# Substitutions in a nanobody against YhbY

The target is the ribosome assembly RNA-binding protein YhbY from a Coxiellaceae bacterium.

Target sequence: MNKHELLELRRECHHLKPVIWLGNQGYTDAVAAEIERALDSHELIKIKVNTADKAERDSLANHLCESHHAELIQRIGQTVCIYRESGDNE

Starting nanobody, numbered sequentially along the chain: EVQLVESGGGLVQAGGSLRLSCAASGSISRVDRSRWYRQAPGKQRELVASIFSSGFAKYVDSVKGRFTISRDNAENTLYLQMNSLKPEDTAVYYCWDIAYGADGVEYWGQGTQVTVSS

This is the structural model for those sequences.
């Protein structure tokens, strides 16, 4: 991803509302399936990460990106935006 | 129920231009992303261009520099300006919107024919 694309996606992130919430149950198989569906639909999504520990939020954000082959676009407070271009030859 | 309606298609000579429009019959809450797709006879429907609500646009390589996607949010209308048209651009063009949300509701148009003669 080039710098221009990253900056444009960050601008988009500021207007998004979270579509997925990671609560006390953490990163489950059900949440993983929700994230896959949301990335396929929207490509760029905002996820609310409700943890008190910043280090845990950072670790979880990295895990989300690795597990879903997504790029980290921006962290804003307790939210994270991730992006995956859909393989859209549909 | 919301429906998308394309217009602006037609017959044009190679090198010419057309501007496609896509209007919604009702209100679509929080449009996340809009796209133009096209389908040539006997081929799969393919992505042409995509635009986020912020105005960030992406194009497939075959139309870069020739086509411009844009959206008028006040009029809730999506556009595709097509310049330097080639016979290979001949297809039915479809507009597509998706509402941002957990359910990701998609809306499709019925299509408009674009024919580019040599």
């Amino acid at each position: 991803m080039n710098k221009h694309e990253l900056l444009e996606l960050r601008r988009e992130c500021h207007h998004l509302k979270p579509v997925i919430w990671l609560g006390n149950q953490g990163y489950t198989d059900a949440v993983a399936a929700e994230i896959e569906r949301a990335l396929d639909s929207h490509e760029l999504i905002k996820i609310k990460v409700n943890t008190a520990d910043k280090a845990e939020r950072d670790s979880l954000a990295n895990h989300l990106c690795e597990s879903h082959h997504a790029e980290l676009i921006q962290r804003i407070g307790q939210t994270v935006c991730i992006y995956r271009e859909s393989g859209d030859n549909e | 129920e919301v429906q998308l309606v394309e217009s602006g298609g037609g017959l044009v000579q190679a090198g010419g231009s057309l501007r496609l429009s896509c209007a919604a019959s009702g209100s679509i809450s929080r449009v996340d992303r809009s796209r133009w797709y096209r389908q040539a006879p006997g081929k799969q429907r393919e992505l042409v261009a995509s635009i986020f609500s912020s105005g960030f646009a992406k194009y497939v390589d075959s139309v870069k520099g020739r086509f411009t996607i844009s959206r008028d949010n006040a009029e809730n209308t999506l556009y595709l300006q097509m310049n330097s048209l080639k016979p290979e651009d001949t297809a039915v063009y479809y507009c597509w919107d998706i509402a941002y949300g957990a359910d990701g509701v998609e809306y499709w148009g019925q299509g408009t024919q674009v024919t580019v003669s040599s």

All structures and binding outcomes here are computed from models of the complex, not measured.

## Ala99→Gly

The first candidate carries Ala99→Gly in the binder's CDR3 and is predicted to bind worse than the starting design. Ala99 only grazes target His42, yet with glycine the model cannot place the nanobody reliably. So slight a contact does not explain the result, though glycine's flexibility may loosen the loop. The starting design remains the current lead.

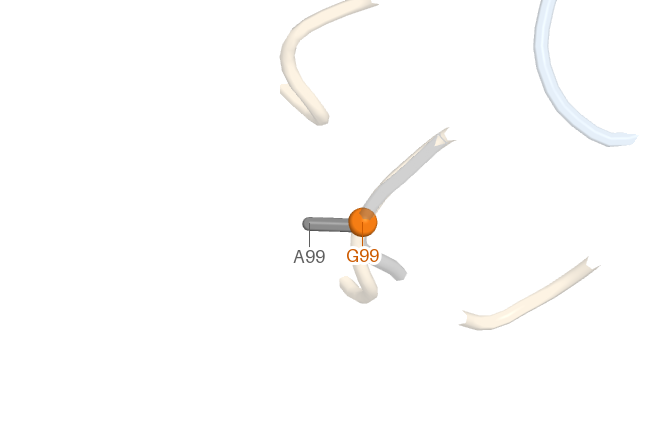
Ala99→Gly, with no target residue near enough to draw; in close-ups the old side chain is gray, the new one orange and target residues blue. Throughout, dashed lines are the polar contacts of just the one model drawn; a bond that most other predictions lack is treated as absent in the text.

## Asp32→Asn and Arg33→Leu

With Asp32→Asn and Arg33→Leu in CDR1, predicted affinity increases. Asp32 hydrogen-bonds to target His42 but sits near the like charge of target Glu12, whereas neutral Asn32 only brushes this area. Leu33 still rests against target His42 and Glu43, without arginine's salt bridge to Glu43 or its hydrogen bonds to the target backbone. Binder Lys58 also loses a salt bridge to target Glu5.

Relief of charge repulsion may outweigh these losses, but neither substitution can be credited alone. Both enter the current lead.

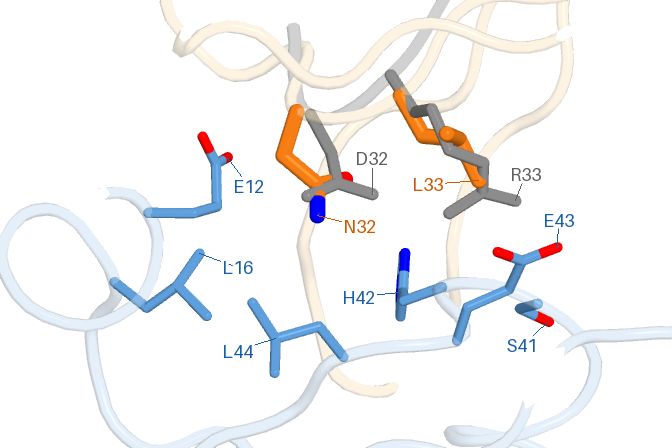
Asp32→Asn and Arg33→Leu beside target Glu12, Leu16, His42 and Glu43.

## Ile98→Tyr and Ala99→Val

Combining Ile98→Tyr and Ala99→Val in CDR3 gives a candidate that ranks far lower, with no dependable binding pose. In the current lead, Ile98 lies against target Ser41 and His42, with Ala99 just reaching His42. Both replacements are larger and may crowd the loop against this helix end. Neither is kept.

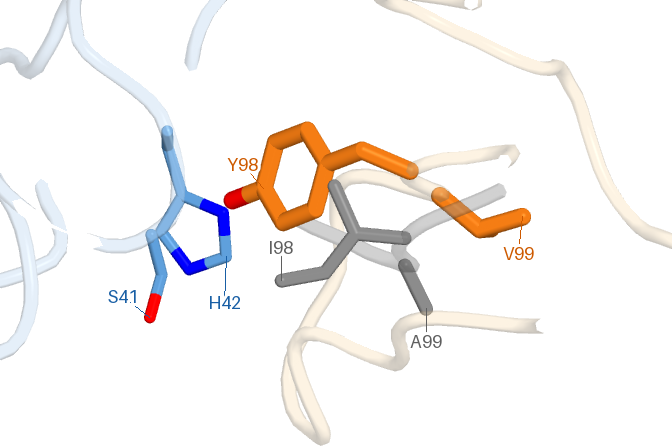
Ile98→Tyr and Ala99→Val next to target Ser41 and His42.

## Arg30→Asp and Ile98→Val

The pairing of Arg30→Asp in CDR1 with Ile98→Val in CDR3 is predicted to be beneficial. Arg30 touches target His15 and Lys17 in the starting design but has no persistent contact in the current lead, and neither does Asp30. The smaller Val98 keeps target His42 and lets go of Ser41, while binder Asn32 gains a hydrogen bond to His42.

Valine may let CDR1 settle closer, or aspartate may better suit the nearby positive charge of target Lys17. Both substitutions are carried forward.

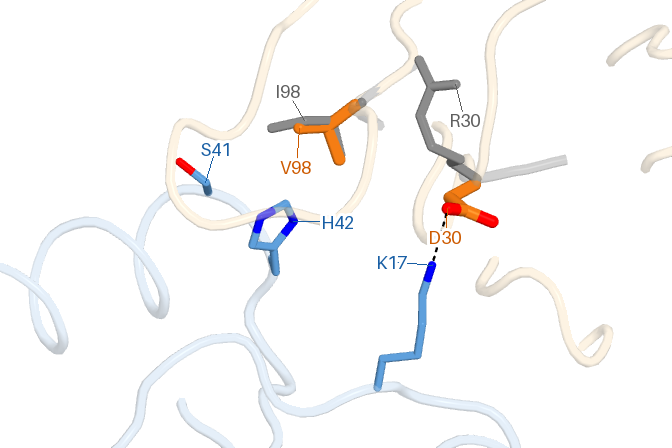
Arg30→Asp and Ile98→Val with target Lys17, Ser41 and His42.

## Ser54→Arg and Lys58→Thr

Predicted affinity decreases sharply with Ser54→Arg and Lys58→Thr in CDR2, and the pose becomes uncertain. Ser54 holds target Glu12 through backbone and side-chain hydrogen bonds. Lys58 forms salt bridges with target Glu43 and Glu85 and a hydrogen bond with Tyr83. Threonine lacks lysine's reach and charge, and arginine may be too bulky so close to the target helix. The current lead stands.

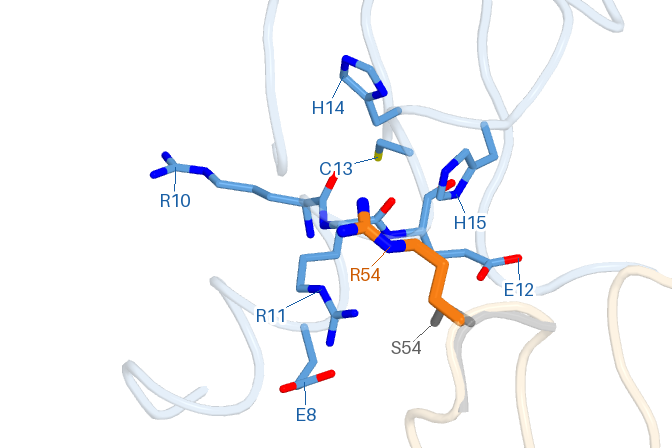
Ser54→Arg, laid onto the earlier design's pose, near target Glu8, Arg11, Glu12 and His15.

## Asn32→Arg and Arg35→Asn

A candidate with Asn32→Arg and Arg35→Asn in CDR1 is predicted to bind much worse, and no clear docking emerges. The current lead uses Asn32 to hydrogen-bond to target His42 and Arg35 to pair with target Glu43. Moving the positive charge to position 32 apparently cannot replace that salt bridge, and a long side chain may not fit there. Both are discarded.

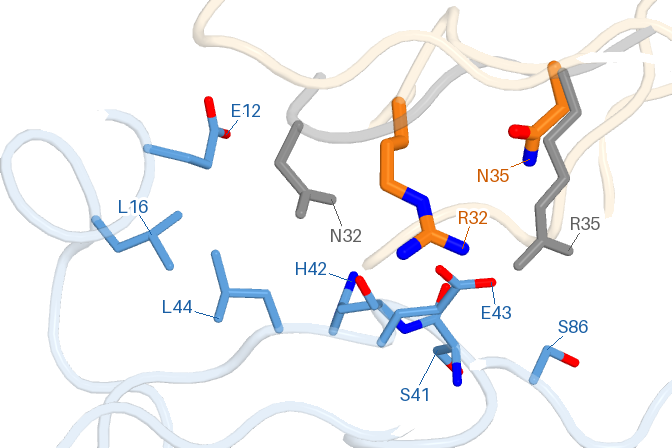
Asn32→Arg and Arg35→Asn, laid onto the earlier design's pose, near target Glu12, His42 and Glu43.

## Asn32→Asp and Phe52→Leu

Together, Asn32→Asp in CDR1 and Phe52→Leu in CDR2 are predicted to be strongly deleterious. Aspartate keeps the hydrogen bond to target His42 but brings back the negative charge near Glu12. Phe52 covers target Leu9, Glu12 and Leu44, and the smaller leucine loses Leu9. Repulsion and reduced hydrophobic burial could both contribute, and the current lead is unchanged.

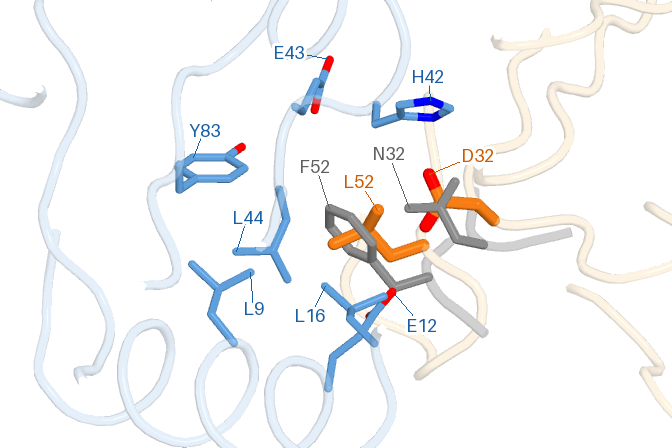
Asn32→Asp and Phe52→Leu among target Leu9, Glu12, His42 and Leu44.

## Tyr100→Glu

On its own, Tyr100→Glu in CDR3 ranks far lower. Tyrosine nestles among target Leu16, Lys17, Val19, His42 and Ile45, and hydrogen-bonds to the backbone of Lys17 and Lys46. Glutamate retains only Lys17, with which it forms a salt bridge, while binder Ala102 picks up target Val19. An ion pair appears to be a poor exchange for a ring that fills a largely nonpolar site. Tyr100 stays.

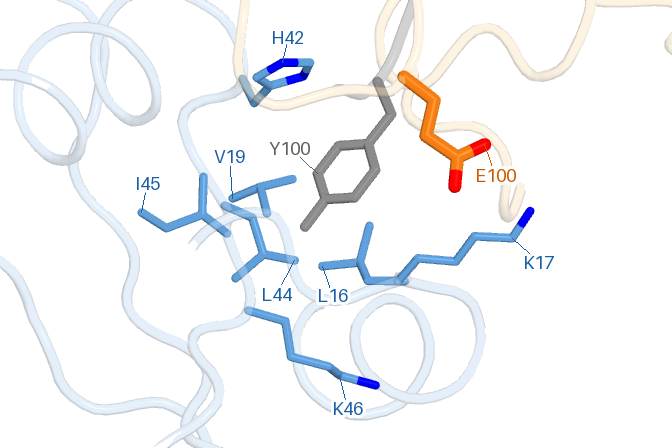
Tyr100→Glu with target Leu16, Lys17, Val19, His42, Ile45 and Lys46.

## Lys58→Phe and Tyr100→Glu

When Lys58→Phe in CDR2 accompanies Tyr100→Glu, predicted affinity again falls steeply, this time without a trustworthy pose. Phenylalanine cannot reproduce lysine's polar links to target Glu43, Tyr83 and Glu85. Because Tyr100→Glu is already very costly alone, this candidate says little about position 58. It is set aside.

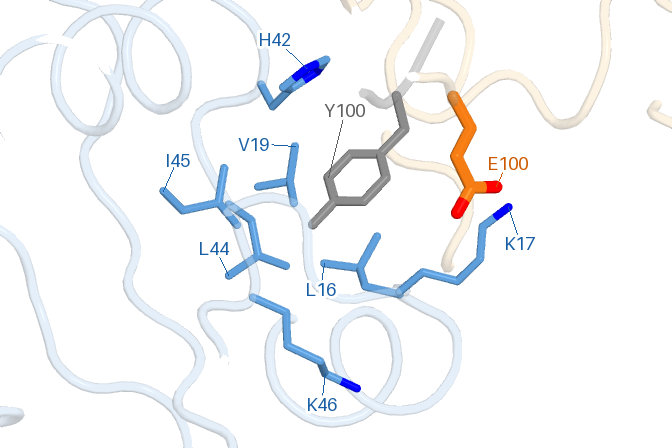
Tyr100→Glu, laid onto the earlier design's pose, near target Leu16, Lys17, Val19 and Ile45.

## Arg35→Phe

The single substitution Arg35→Phe in CDR1 is predicted to bind far worse, and the model finds no settled placement. Arg35 forms a salt bridge with target Glu43, which a neutral ring cannot do. The result suggests that this acidic part of the target needs a positive partner, although the ring's shape could also matter. Arg35 is retained.

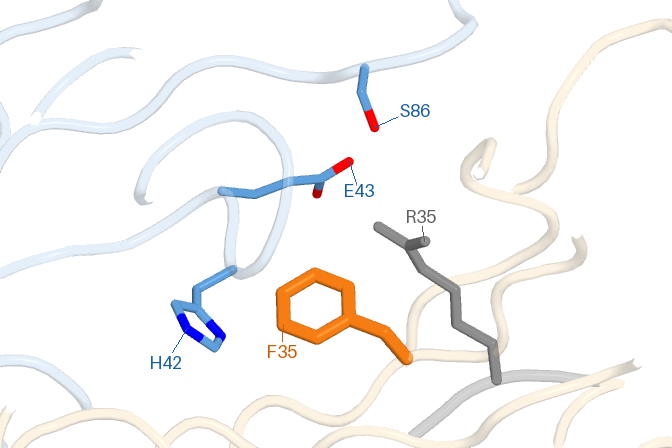
Arg35→Phe near target His42, Glu43 and Ser86.

## Phe52→Leu and Gly104→Tyr

The candidate bearing Phe52→Leu in CDR2 and Gly104→Tyr in CDR3 ranks lower. Where glycine scarcely meets the target, Tyr104 spreads over Arg37, Ala38, Ser41 and His42. Leu52, however, keeps target Leu44 while losing Leu9 and Glu12.

The neighbors rearrange too. Binder Phe56 trades target Glu8 for Tyr83, binder Lys58 loses its polar bonds to Tyr83 and Glu85, and binder Asn32 bonds to the His42 backbone. The added CDR3 contact seems not to repay the disturbance around CDR2, and neither substitution is kept.

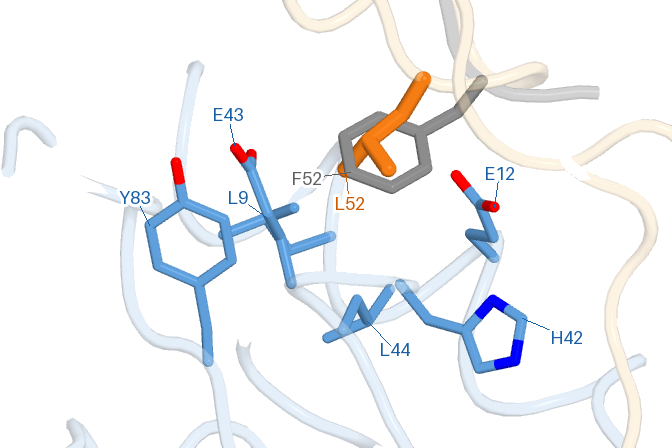
Phe52→Leu beside target Leu9, Glu12, Leu44 and Tyr83.

## Asn32→Tyr and Phe56→Val

Introducing Asn32→Tyr in CDR1 and Phe56→Val in CDR2 is predicted to be highly deleterious, leaving the binding mode unresolved. Asn32 hydrogen-bonds to target His42, and Phe56 lies along the target helix at Glu5, Glu8 and Leu9. Tyrosine may overfill the first site while valine leaves the second uncovered. The current lead stays.

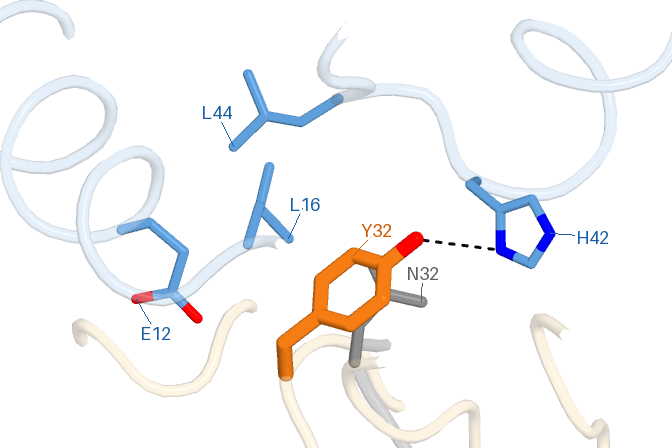
Asn32→Tyr with target Glu12, Leu16, His42 and Leu44.

## Arg35→Leu and Ser53→Asn

With Arg35→Leu in CDR1 and Ser53→Asn in CDR2, the candidate ranks much lower and cannot be docked with confidence. Leucine removes the charge that pairs with target Glu43, and asparagine replaces a serine that hydrogen-bonds to target Glu12. Given the result with Arg35→Phe, losing arginine could be explanation enough. Neither is adopted.

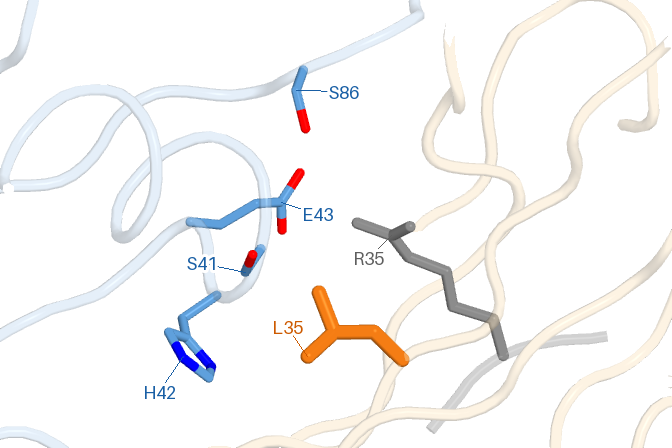
Arg35→Leu near target Ser41, His42, Glu43 and Ser86.

## Phe56→Ala and Gly104→Arg

Predicted affinity drops greatly with Phe56→Ala in CDR2 and Gly104→Arg in CDR3. Alanine reaches target Glu8 but no longer Glu5 or Leu9. Arg104 adds packing and a hydrogen bond at target Ser41, while binder Asn32 loses its bond to target His42. As with the Leu52 candidates, uncovering target Leu9 coincides with a lower rank, which suggests that aromatic cover matters here. The pair is dropped.

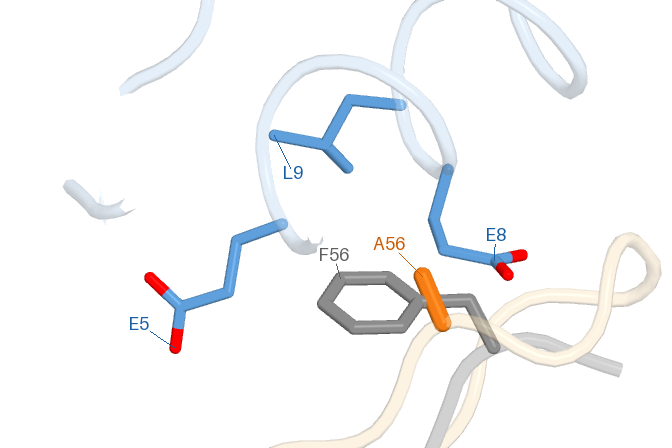
Phe56→Ala against target Glu5, Glu8 and Leu9.

## Leu33→Ile and Ser54→Ala

The candidate with Leu33→Ile in CDR1 and Ser54→Ala in CDR2 is predicted to bind better. Ile33 contacts target His42 and Glu43 as leucine does. Ala54 gives up the side-chain hydrogen bond to target Glu12 but keeps the packing and the backbone bond, so the hydroxyl appears dispensable.

Binder Ser53 now bonds to Glu12 through its backbone instead of its side chain, and binder Asn32 gains contact with target Leu16 and a hydrogen bond to the Leu44 backbone. The benefit may come from this subtle reseating. Both substitutions join the current lead.

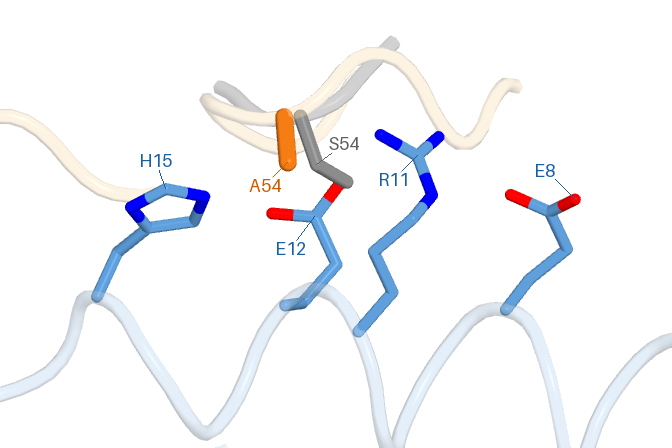
Ser54→Ala near target Glu8, Arg11, Glu12 and His15.

## Gly55→Lys and Lys58→Asp

Making Gly55→Lys and Lys58→Asp in CDR2 produces a large decrease in predicted affinity and no convincing pose. Gly55 offers a backbone hydrogen bond to target Glu12, and a side chain there may distort the turn. Asp58 would put a negative charge where lysine pairs with target Glu43 and Glu85. Either could be responsible, and neither is carried forward.

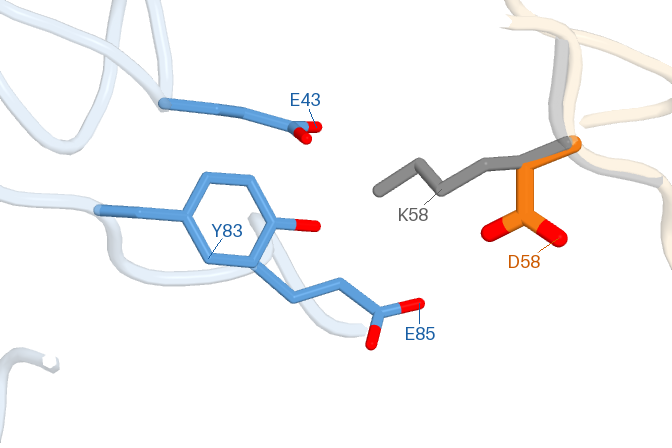
Lys58→Asp, laid onto the earlier design's pose, near target Glu43, Tyr83 and Glu85.

## Ser53→Arg

By itself, Ser53→Arg in CDR2 ranks higher. Arginine keeps serine's backbone hydrogen bond to target Glu12 and forms no new salt bridge, while binder Asn32 loses its bond to the target Leu44 backbone. The contacts therefore do not explain the gain, though longer-range attraction to the acidic helix is plausible. This candidate becomes the current lead.

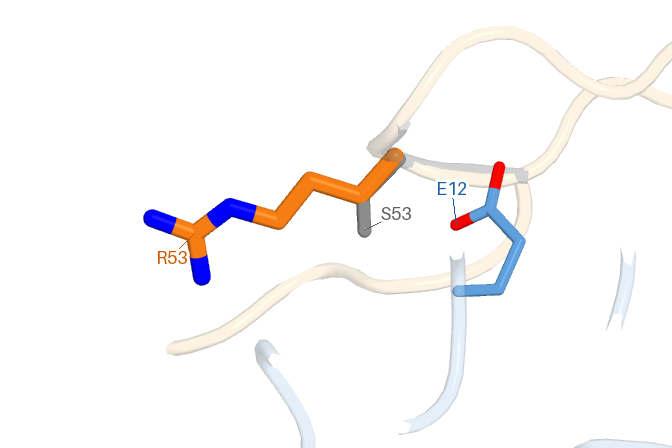
Ser53→Arg beside target Glu12.

## Ala102→Pro

In CDR3, Ala102→Pro is predicted to be neutral. Proline keeps alanine's contact with target Glu34 and also touches Val19. The position seems to tolerate a rigid ring without profiting from it, so the current lead keeps Ala102.

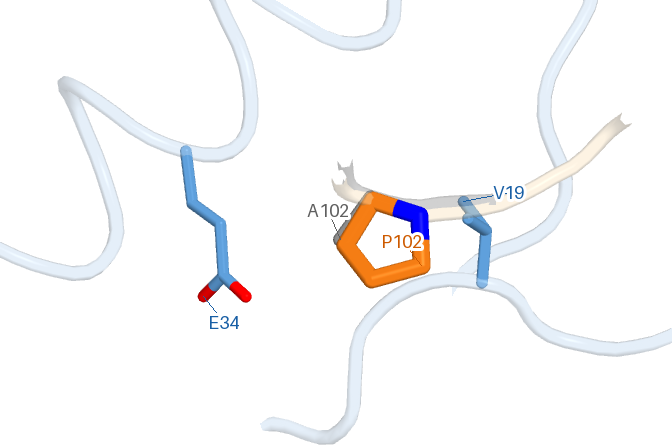
Ala102→Pro with target Val19 and Glu34.

## The final design

The best design overall is the Ser53→Arg candidate, which also carries Arg30→Asp, Asp32→Asn, Arg33→Ile, Ser54→Ala and Ile98→Val. It is predicted to bind far better than the starting nanobody, with a confidently modeled interface.

Final sequence: EVQLVESGGGLVQAGGSLRLSCAASGSISDVNISRWYRQAPGKQRELVASIFRAGFAKYVDSVKGRFTISRDNAENTLYLQMNSLKPEDTAVYYCWDVAYGADGVEYWGQGTQVTVSS

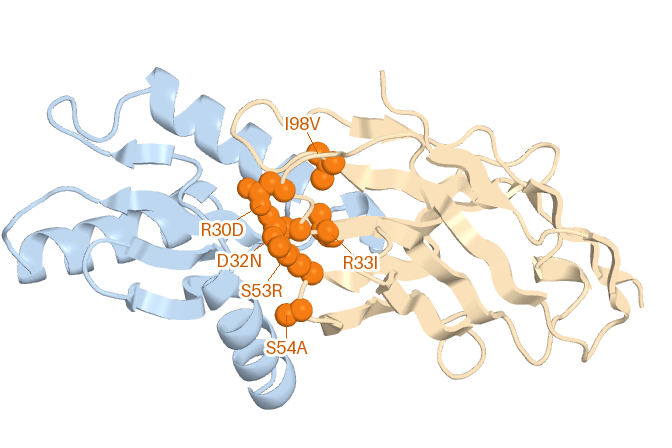
The whole final complex, with the target pale blue, the binder pale orange and side chains that differ from the start as orange spheres.

## What YhbY wants from a binder

The predictions favor aromatic side chains on the target's nonpolar patches. Binder Tyr100 fills the site around target Leu16, Val19 and Ile45 and bonds to the nearby backbone. Binder Phe52 and Phe56 cover target Leu9, and every candidate that shrinks either ring ranks lower, though always with a second substitution present.

They also favor positive charge facing the acidic surface. In the final model, binder Arg35 pairs with target Glu43 and Asp88, and binder Lys58 engages Glu43 and Tyr83. Framework residues Tyr37 and Leu47 add contact at target Asp88. Target Glu12 is held by the binder backbone from positions 53 to 56, with arginine favored at 53 and small residues at 54 and 55.

Around target His42, the preferred designs use modest, uncharged side chains: Asn32, Ile33, Val98 and Ala99. The predictions argue against bulk at binder positions 32 and 98, glycine at 99 and negative charge close to target Glu12, although of these only the glycine is tested alone. The clearest changes to avoid are giving up the charge of Arg35 or the ring of Tyr100.